User: An arginine juts from a strand of my target, Exosporium protein C, near a loop bearing a phenylalanine. What does a minibinder need at this site?

Target: MSLLNEFNSASPVSNTSGTVSIPLFVTRRVISSLNGPRTMTLDSTSNKVHLEVVVGWVATSGTPIVEFSILRDDPNTGTVIFTTQDRGEAGFDNFKTTSFEHVDLPHATGDVLYYMEARVAGGTATVIGPVTFSGTEILPNP

Starting binder: GEMITEEITAKTAKEVVKVANRLVKKARKRDPGRKLLINIYIGDESIIAKEKLTKKVIERLEKILGGKEKEVWIDIWIQ

Folding the sequences together gives this model.
């Protein structure tokens, strides 16, 4: 049985729909991160990080496709460890909640940083909340 | 705490630089000693700089603006 060693979460103080306003662009924008006081610290190259994301957003025009990406270590040059897409339609299927999870194996010790980034194509969209980005360090079985 | 952001309408790189520098000062006061990333978004373009806006970055910013008022988003990310 794996052990949970460290848990960190990046969420607004009030984490509901309509509590933030982060317009998305055709280039990736950072919308959340596990860094600074929320940095995961790995004790072994075998440790994994279970990452969980929930993002509320609204399609504001057209039929936007929002691409969500998790990057490790640097928000621009870091490793893209997970990417997914979701679509909305303004005026019809416009309020969206996108959620996903991923288990990362960095093969490293020390501090590991994670960035949740999003971009949009085919329309416009705004992240309005909730925004939950959490990581749980998983120790390997003995 | 990790991101400080501001939307402005700007015509010149000078206007954008002034706001970016103010936000950098605010970030450094809030979280001294941490590295900063400056992300600027204008229409379909983005500019990324570390710690400060260099001369080359400012020249690109001026070209993107083209002397016209555009909405500019400035994100200071505290790493």
């Amino acid at each position: 049985m794996s052990l949970l060693n460290e848990f960190n979460s990046a969420s607004p103080v009030s984490n509901t729909s309509g509590t933030v306003s982060i317009p998305l662009f055709v280039t990736r924008r950072v919308i959340s991160s596990l860094n600074g006081p929320r940095t995961m610290t790995l004790d072994s190259t075998s440790n994994k990080v279970h990452l969980e994301v929930v993002v509320g957003w609204v399609a504001t025009s057209g039929t936007p496709i929002v691409e969500f990406s998790i990057l490790r270590d640097d928000p621009n040059t870091g490793t893209v460890i997970f990417t997914t897409q979701d679509r909305g339609e303004a005026g019809f299927d416009n309020f969206k909640t996108t959620s996903f999870e991923h288990v990362d194996l960095p093969h490293a010790t020390g501090d590991v940083l994670y960035y949740m980034e999003a971009r949009v194509a085919g329309g416009t969209a705004t992240v309005i909340g909730p925004v939950t980005f959490s990581g749980t360090e998983i120790l390997p079985n003995p | 705490g990790e991101m400080i952001t501001e939307e402005i309408t700007a015509k010149t790189a000078k206007e954008v630089v002034k706001v970016a520098n103010r936000l950098v000062k605010k970030a450094r006061k809030r979280d001294p000693g941490r590295k900063l990333l400056i992300n600027i978004y204008i229409g379909d373009e983005s500019i990324i700089a570390k710690e400060k806006l260099t001369k080359k970055v400012i020249e690109r910013l001026e070209k993107i603006l083209g002397g016209k008022e555009k909405e500019v988003w400035i994100d200071i990310w505290i790493q």

Expert: The binder's sheet is modelled against that arginine, target Arg29, and the surrounding loops. All structures and binding outcomes here are computational estimates, with none measured. Residues belong to the binder unless marked as the target's, and the baseline is the best design so far.

User: What do p.Met3Asn, p.Tyr41Phe and p.Asp75Ser do?

Expert: Met3 grazes target Val30. Tyr41 lies against target Phe25 and Arg29 and hydrogen-bonds to the target's Arg28 backbone, while Asp75 forms a salt bridge with target Arg29. Predicted binding is greatly reduced, and no reliable pose emerges. Losing the hydroxyl and the negative charge may remove polar anchors.

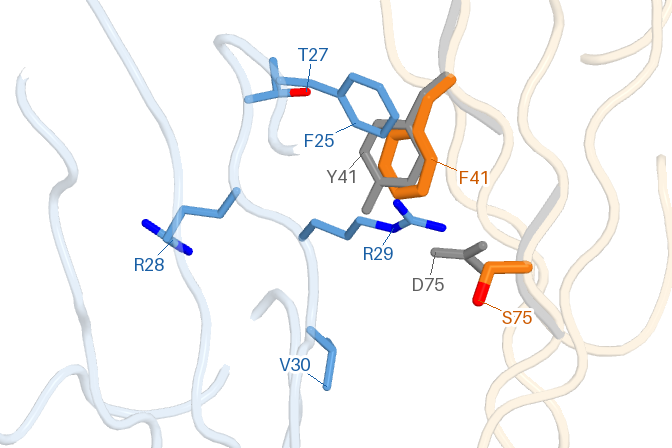
Substitutions p.Tyr41Phe and p.Asp75Ser are overlaid on the earlier pose near target Phe25 and Arg29, with old side chains gray, new ones orange and target residues blue. Throughout, dashed lines are the polar contacts of just the one model drawn; the text counts only contacts that most of the models share.

User: What about p.Leu37Ile with p.Ile78Tyr?

Expert: Leu37 rests on target Pro75, and the Ile78 backbone hydrogen-bonds to target Asn35. The predicted effect is strongly positive, making this the baseline. Both contacts persist, and Gln79 gains a hydrogen bond to target Asp74. The strands may sit better, though neither substitution can be credited alone.

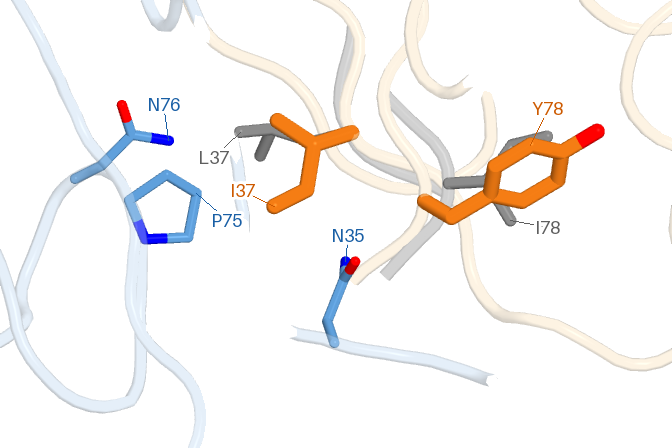
Substitutions p.Leu37Ile and p.Ile78Tyr appear with target Asn35 and Pro75.

User: And p.Gly1Asp, p.Asn39Ala and p.Ile48His?

Expert: Gly1 has no lasting contact, Asn39 skims target Val30 and Asn76, and Ile48 leans on that asparagine. Predicted binding is improved, and all three carry forward. Asp1 and Ala39 stay clear, while His48 still meets target Asn76, whose amide may prefer a polar neighbor.

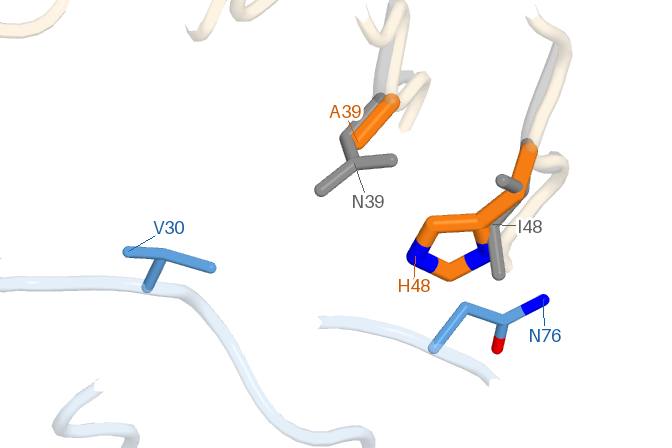
Target Val30 and Asn76 accompany p.Ile48His and p.Asn39Ala.

User: How do p.Arg30Lys and p.Trp77Leu fare?

Expert: Helical Arg30 has no steady partner, whereas Trp77 covers target Val30, Ile31 and Ser32. The pair is predicted to be highly deleterious and is dropped. Without a dependable pose, lost ring contact is only a possible cause.

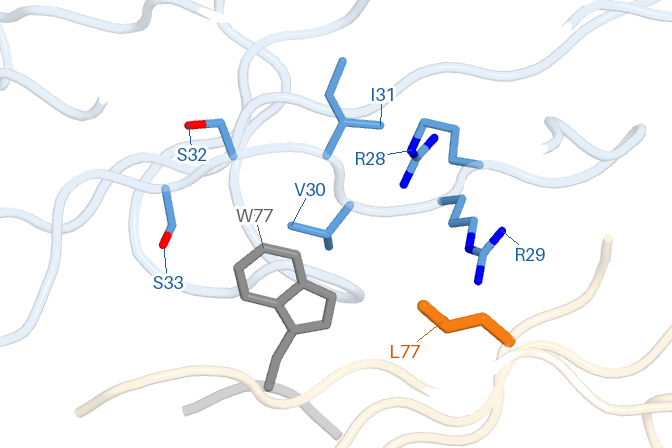
Substitution p.Trp77Leu is overlaid on the earlier pose near target Val30 and Ser32.

User: What follows from p.Glu2Thr and p.Asp44Gly?

Expert: Both lie in loops, Glu2 currently unengaged and Asp44 against target Val26. Predicted binding is essentially unchanged, so the baseline stays. Gly44 only brushes target Val26 and Thr27, and Gln79 loses its bond to target Asp74, suggesting that the original contacts contribute little.

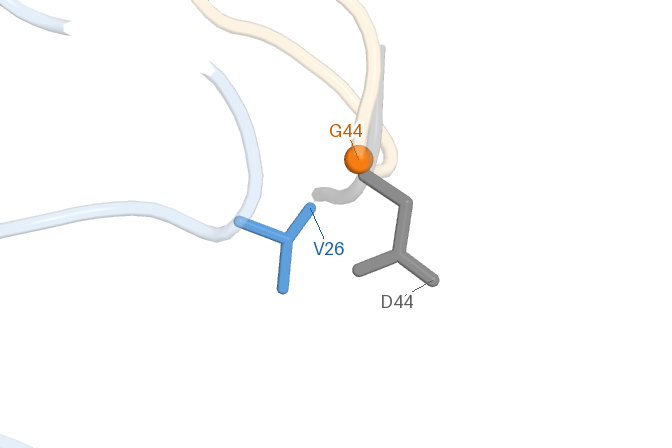
Substitution p.Asp44Gly appears beside target Val26.

User: What about p.Lys50Arg with p.Trp77Tyr?

Expert: Lys50 forms a salt bridge with target Asp74, and Trp77 spans target Val30 through Ser32. The predicted effect is strongly negative. No convincing pose results; despite conserving charge and aromatic character, either new shape might fit poorly.

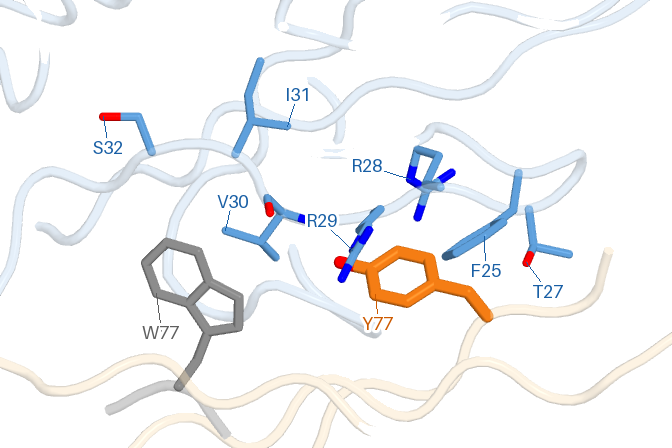
Substitution p.Trp77Tyr is overlaid on the earlier pose near target Val30 and Ile31.

User: And p.Tyr41Met with p.Asp75Ile?

Expert: Tyr41 contacts target Phe25, Arg28 and Arg29, and Asp75 pairs with the last. This design is predicted to impair binding severely. It cannot be placed reliably, perhaps because nonpolar side chains leave the arginine's charge unmatched.

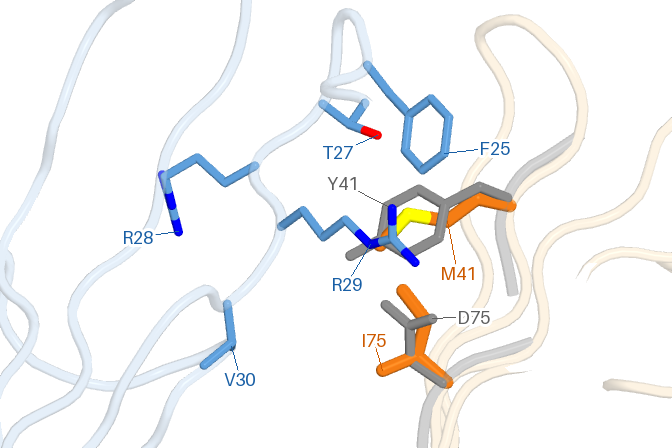
Substitutions p.Tyr41Met and p.Asp75Ile are overlaid on the earlier pose around target Arg29.

User: How about p.Thr9Lys, p.Gly33Asn and p.Trp77Leu?

Expert: Only Trp77 holds steady contact, along target Val30 through Ser32. Predicted binding is sharply reduced, with no trustworthy pose. Leucine is again a suspect, but again has company.

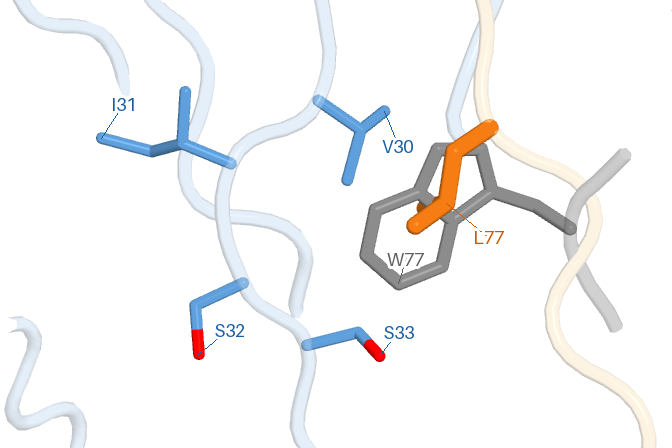
Substitution p.Trp77Leu appears with target Val30 through Ser33.

User: What do p.Asp1Gln and p.Lys14Glu change?

Expert: Neither terminal Asp1 nor helical Lys14 engages the target. The pair is predicted to be neutral and is not kept. The replacements also stay clear, and Gln79 again loses its bond to target Asp74 at little apparent cost.

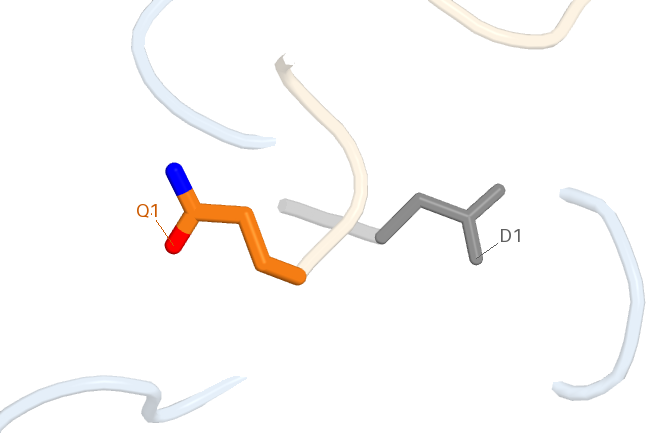
Substitution p.Asp1Gln is shown with the old binder overlaid on the new pose.

User: Suppose we apply the reversions p.Ile37Leu and p.His48Ile?

Expert: Ile37 meets target Pro75, and His48 meets target Asn76. The predicted effect is strongly negative, so the baseline holds. Both replacements still reach that loop, but Tyr41's hydrogen bond moves from the backbone of target Arg28 to that of Val30. These positions may influence how the whole sheet sits.

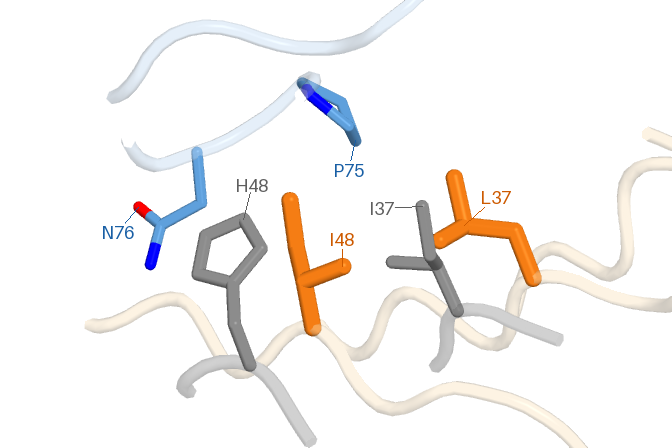
Target Pro75 and Asn76 accompany p.His48Ile and p.Ile37Leu.

User: What about p.Tyr41Phe with p.Asp75Arg?

Expert: Tyr41 bonds to the target's Arg28 backbone, and Asp75 pairs with target Arg29. Predicted binding is greatly reduced, leaving no credible pose. Phenylalanine lacks the bonding hydroxyl, and the new arginine probably repels the target's.

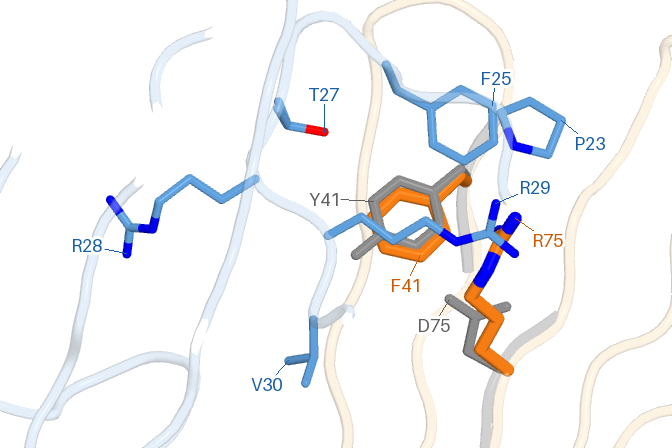
Substitutions p.Tyr41Phe and p.Asp75Arg are overlaid on the earlier pose near target Arg28 and Arg29.

User: And p.Val57Gln with p.Trp77Leu?

Expert: Helical Val57 has no regular contact, while Trp77 lies across target Val30 through Ser32. This design is predicted to improve binding and becomes the baseline. Gln57 stays clear, and Leu77 touches target Val30 and Pro75. New hydrogen bonds join the Tyr78 backbone to target Tyr115, and Gln79 to the target's Asp73 backbone. A smaller side chain may let the strand's end settle closer, but the contacts do not explain why the earlier leucine designs differ so much.

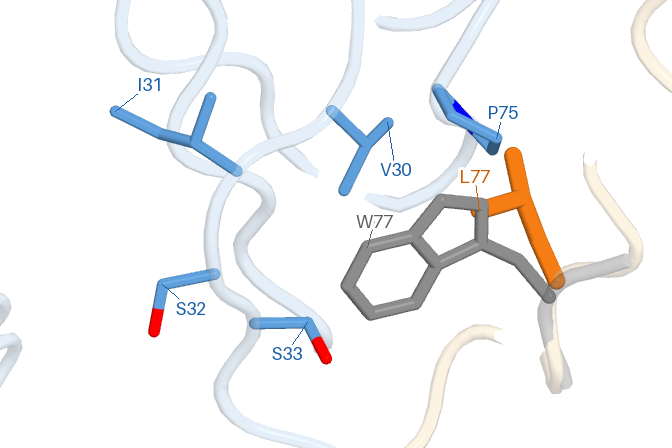
Substitution p.Trp77Leu appears with target Val30 and Pro75.

User: What happens with p.Asp1Gly and p.Leu77Trp?

Expert: Asp1 grazes target Arg38, and Leu77 contacts target Val30 and Pro75. The pair is predicted to be deleterious. Gly1 gains backbone bonding to target Ser33, but Trp77 returns to its former contacts and Gln79 loses target Asp73. That fits a preference for leucine in this setting, without isolating it.

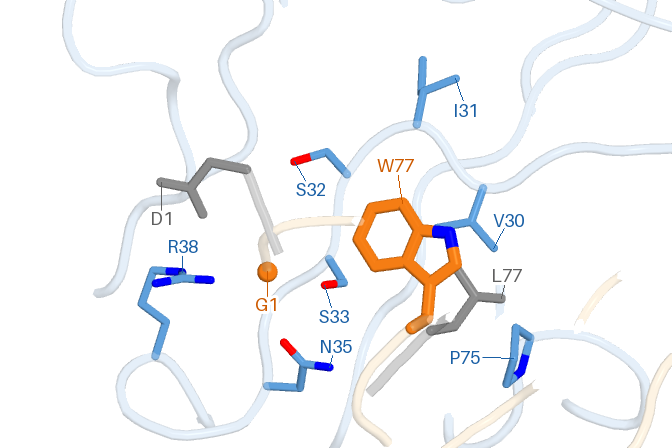
Target Val30, Ser33 and Pro75 accompany p.Leu77Trp and p.Asp1Gly.

User: How do p.Asp75Asn and p.Tyr78His fare?

Expert: Asp75 pairs with target Arg29, and the Tyr78 backbone bonds to target Asn35 and Tyr115. Predicted binding is sharply reduced. His78 keeps those bonds, but Asn75 turns to the target's Val30 backbone, the pose shifts, and Tyr41 leaves target Phe25. The missing charge is a likely cause.

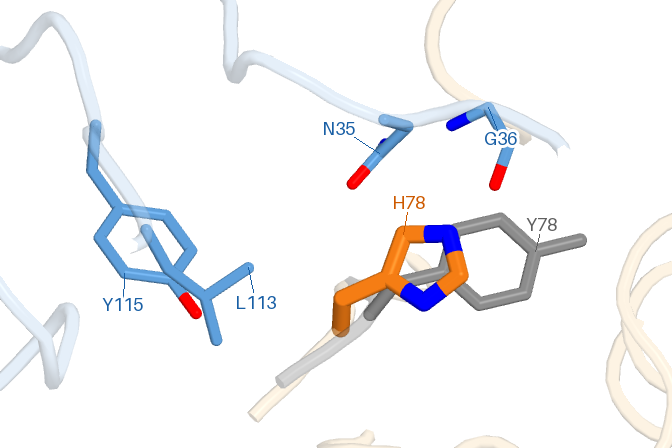
Substitution p.Tyr78His appears near target Asn35 and Tyr115, with the old binder overlaid on the new pose.

User: What about p.Asp44Ala, p.Lys50Ser and p.Asp75Glu?

Expert: The originals contact target Val26, Asp74 and Arg29, respectively. The predicted effect is strongly negative. Ala44 makes only glancing contact, and Ser50 loses the salt bridge. Glu75 keeps its own, yet the hydrogen bonds from Thr5 to target Arg29 and Tyr41 to target Arg28 disappear. Glutamate's extra length, the missing lysine or both could be responsible.

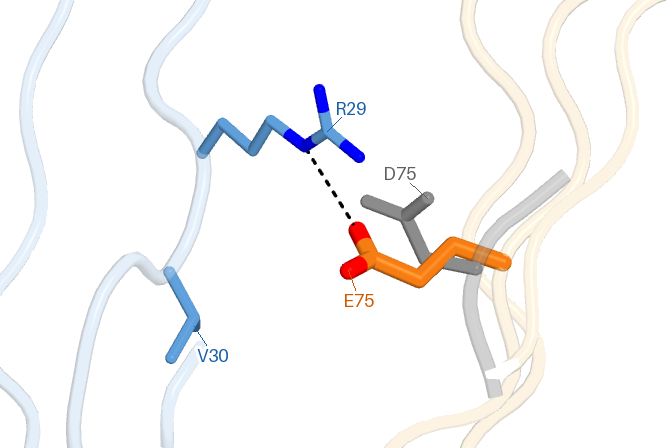
Substitution p.Asp75Glu appears beside target Arg29 and Val30.

User: And p.Glu2Lys with p.Arg34Lys?

Expert: In this baseline, Glu2 forms a salt bridge with target Arg38, and Arg34 skims target Asn35 through Pro37. Predicted binding is about unchanged, and neither is kept. Lys2 loses the bridge, while Lys34 bonds to the target's Gly36 backbone. These loop contacts may be minor or may offset each other.

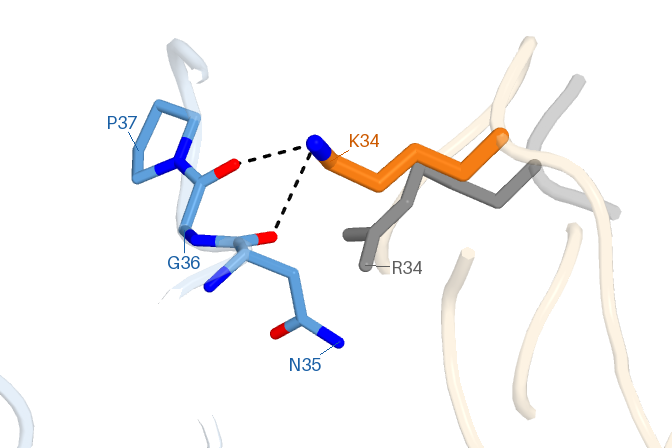
Substitution p.Arg34Lys appears with target Asn35, Gly36 and Pro37.

User: What do p.Arg34Tyr, p.Trp73Phe and p.Asp75Tyr do?

Expert: Arg34 brushes the target's Gly36 loop, Trp73 rests on target Pro23 and Phe25, and Asp75 pairs with target Arg29. The design is predicted to impair binding severely. Tyr34 settles on target Gly36 and Pro37, but the pose shifts, the salt bridge vanishes, and Phe73 and Tyr41 both lose target Phe25. Replacing the acid and shrinking the ring plausibly unseat the sheet.

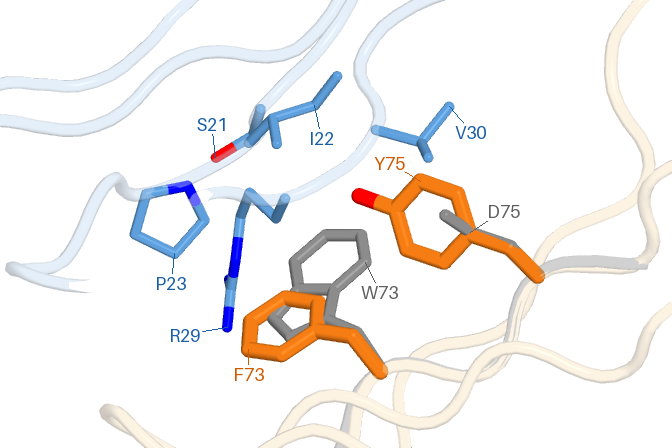
Substitutions p.Trp73Phe and p.Asp75Tyr appear near target Pro23 and Arg29, with the old binder overlaid on the new pose.

User: Which design is best overall?

Expert: It carries p.Gly1Asp, p.Leu37Ile, p.Asn39Ala, p.Ile48His, p.Val57Gln, p.Trp77Leu and p.Ile78Tyr. Predicted binding is greatly improved over the start, with a confidently modelled interface.

Final binder: DEMITEEITAKTAKEVVKVANRLVKKARKRDPGRKLIIAIYIGDESIHAKEKLTKKQIERLEKILGGKEKEVWIDILYQ

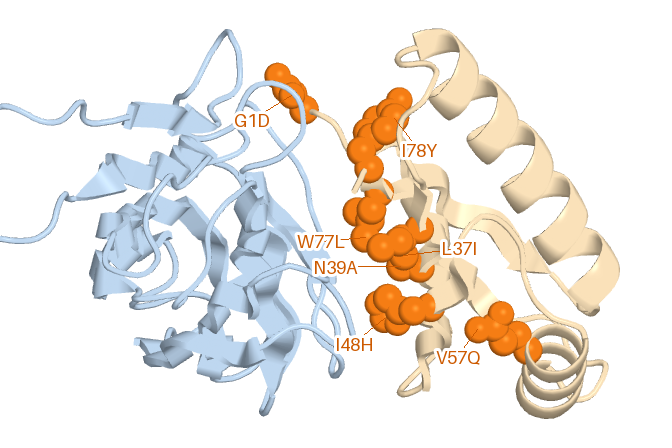
The whole complex shows the target in pale blue, the binder in pale orange and changed side chains as orange spheres.

User: What does this target want from a binder?

Expert: The predictions favor a short acid, Asp75, facing target Arg29 with support from Thr5. They also favor aromatic Tyr41 and Trp73 around target Phe25, with the tyrosine bonding to the target's Arg28 backbone. The target's Asp74, Pro75 and Asn76 suit positive Lys50, branched Ile37 and polar His48, respectively. Hydrophobic Leu77 is favored only in some combinations, and Tyr78 bonds through its backbone.

Loop positions 1 and 2 look tolerant. The main thing to avoid is disturbing the network around target Arg29: every design replacing Asp75 is predicted to bind far worse, although each also carries other substitutions.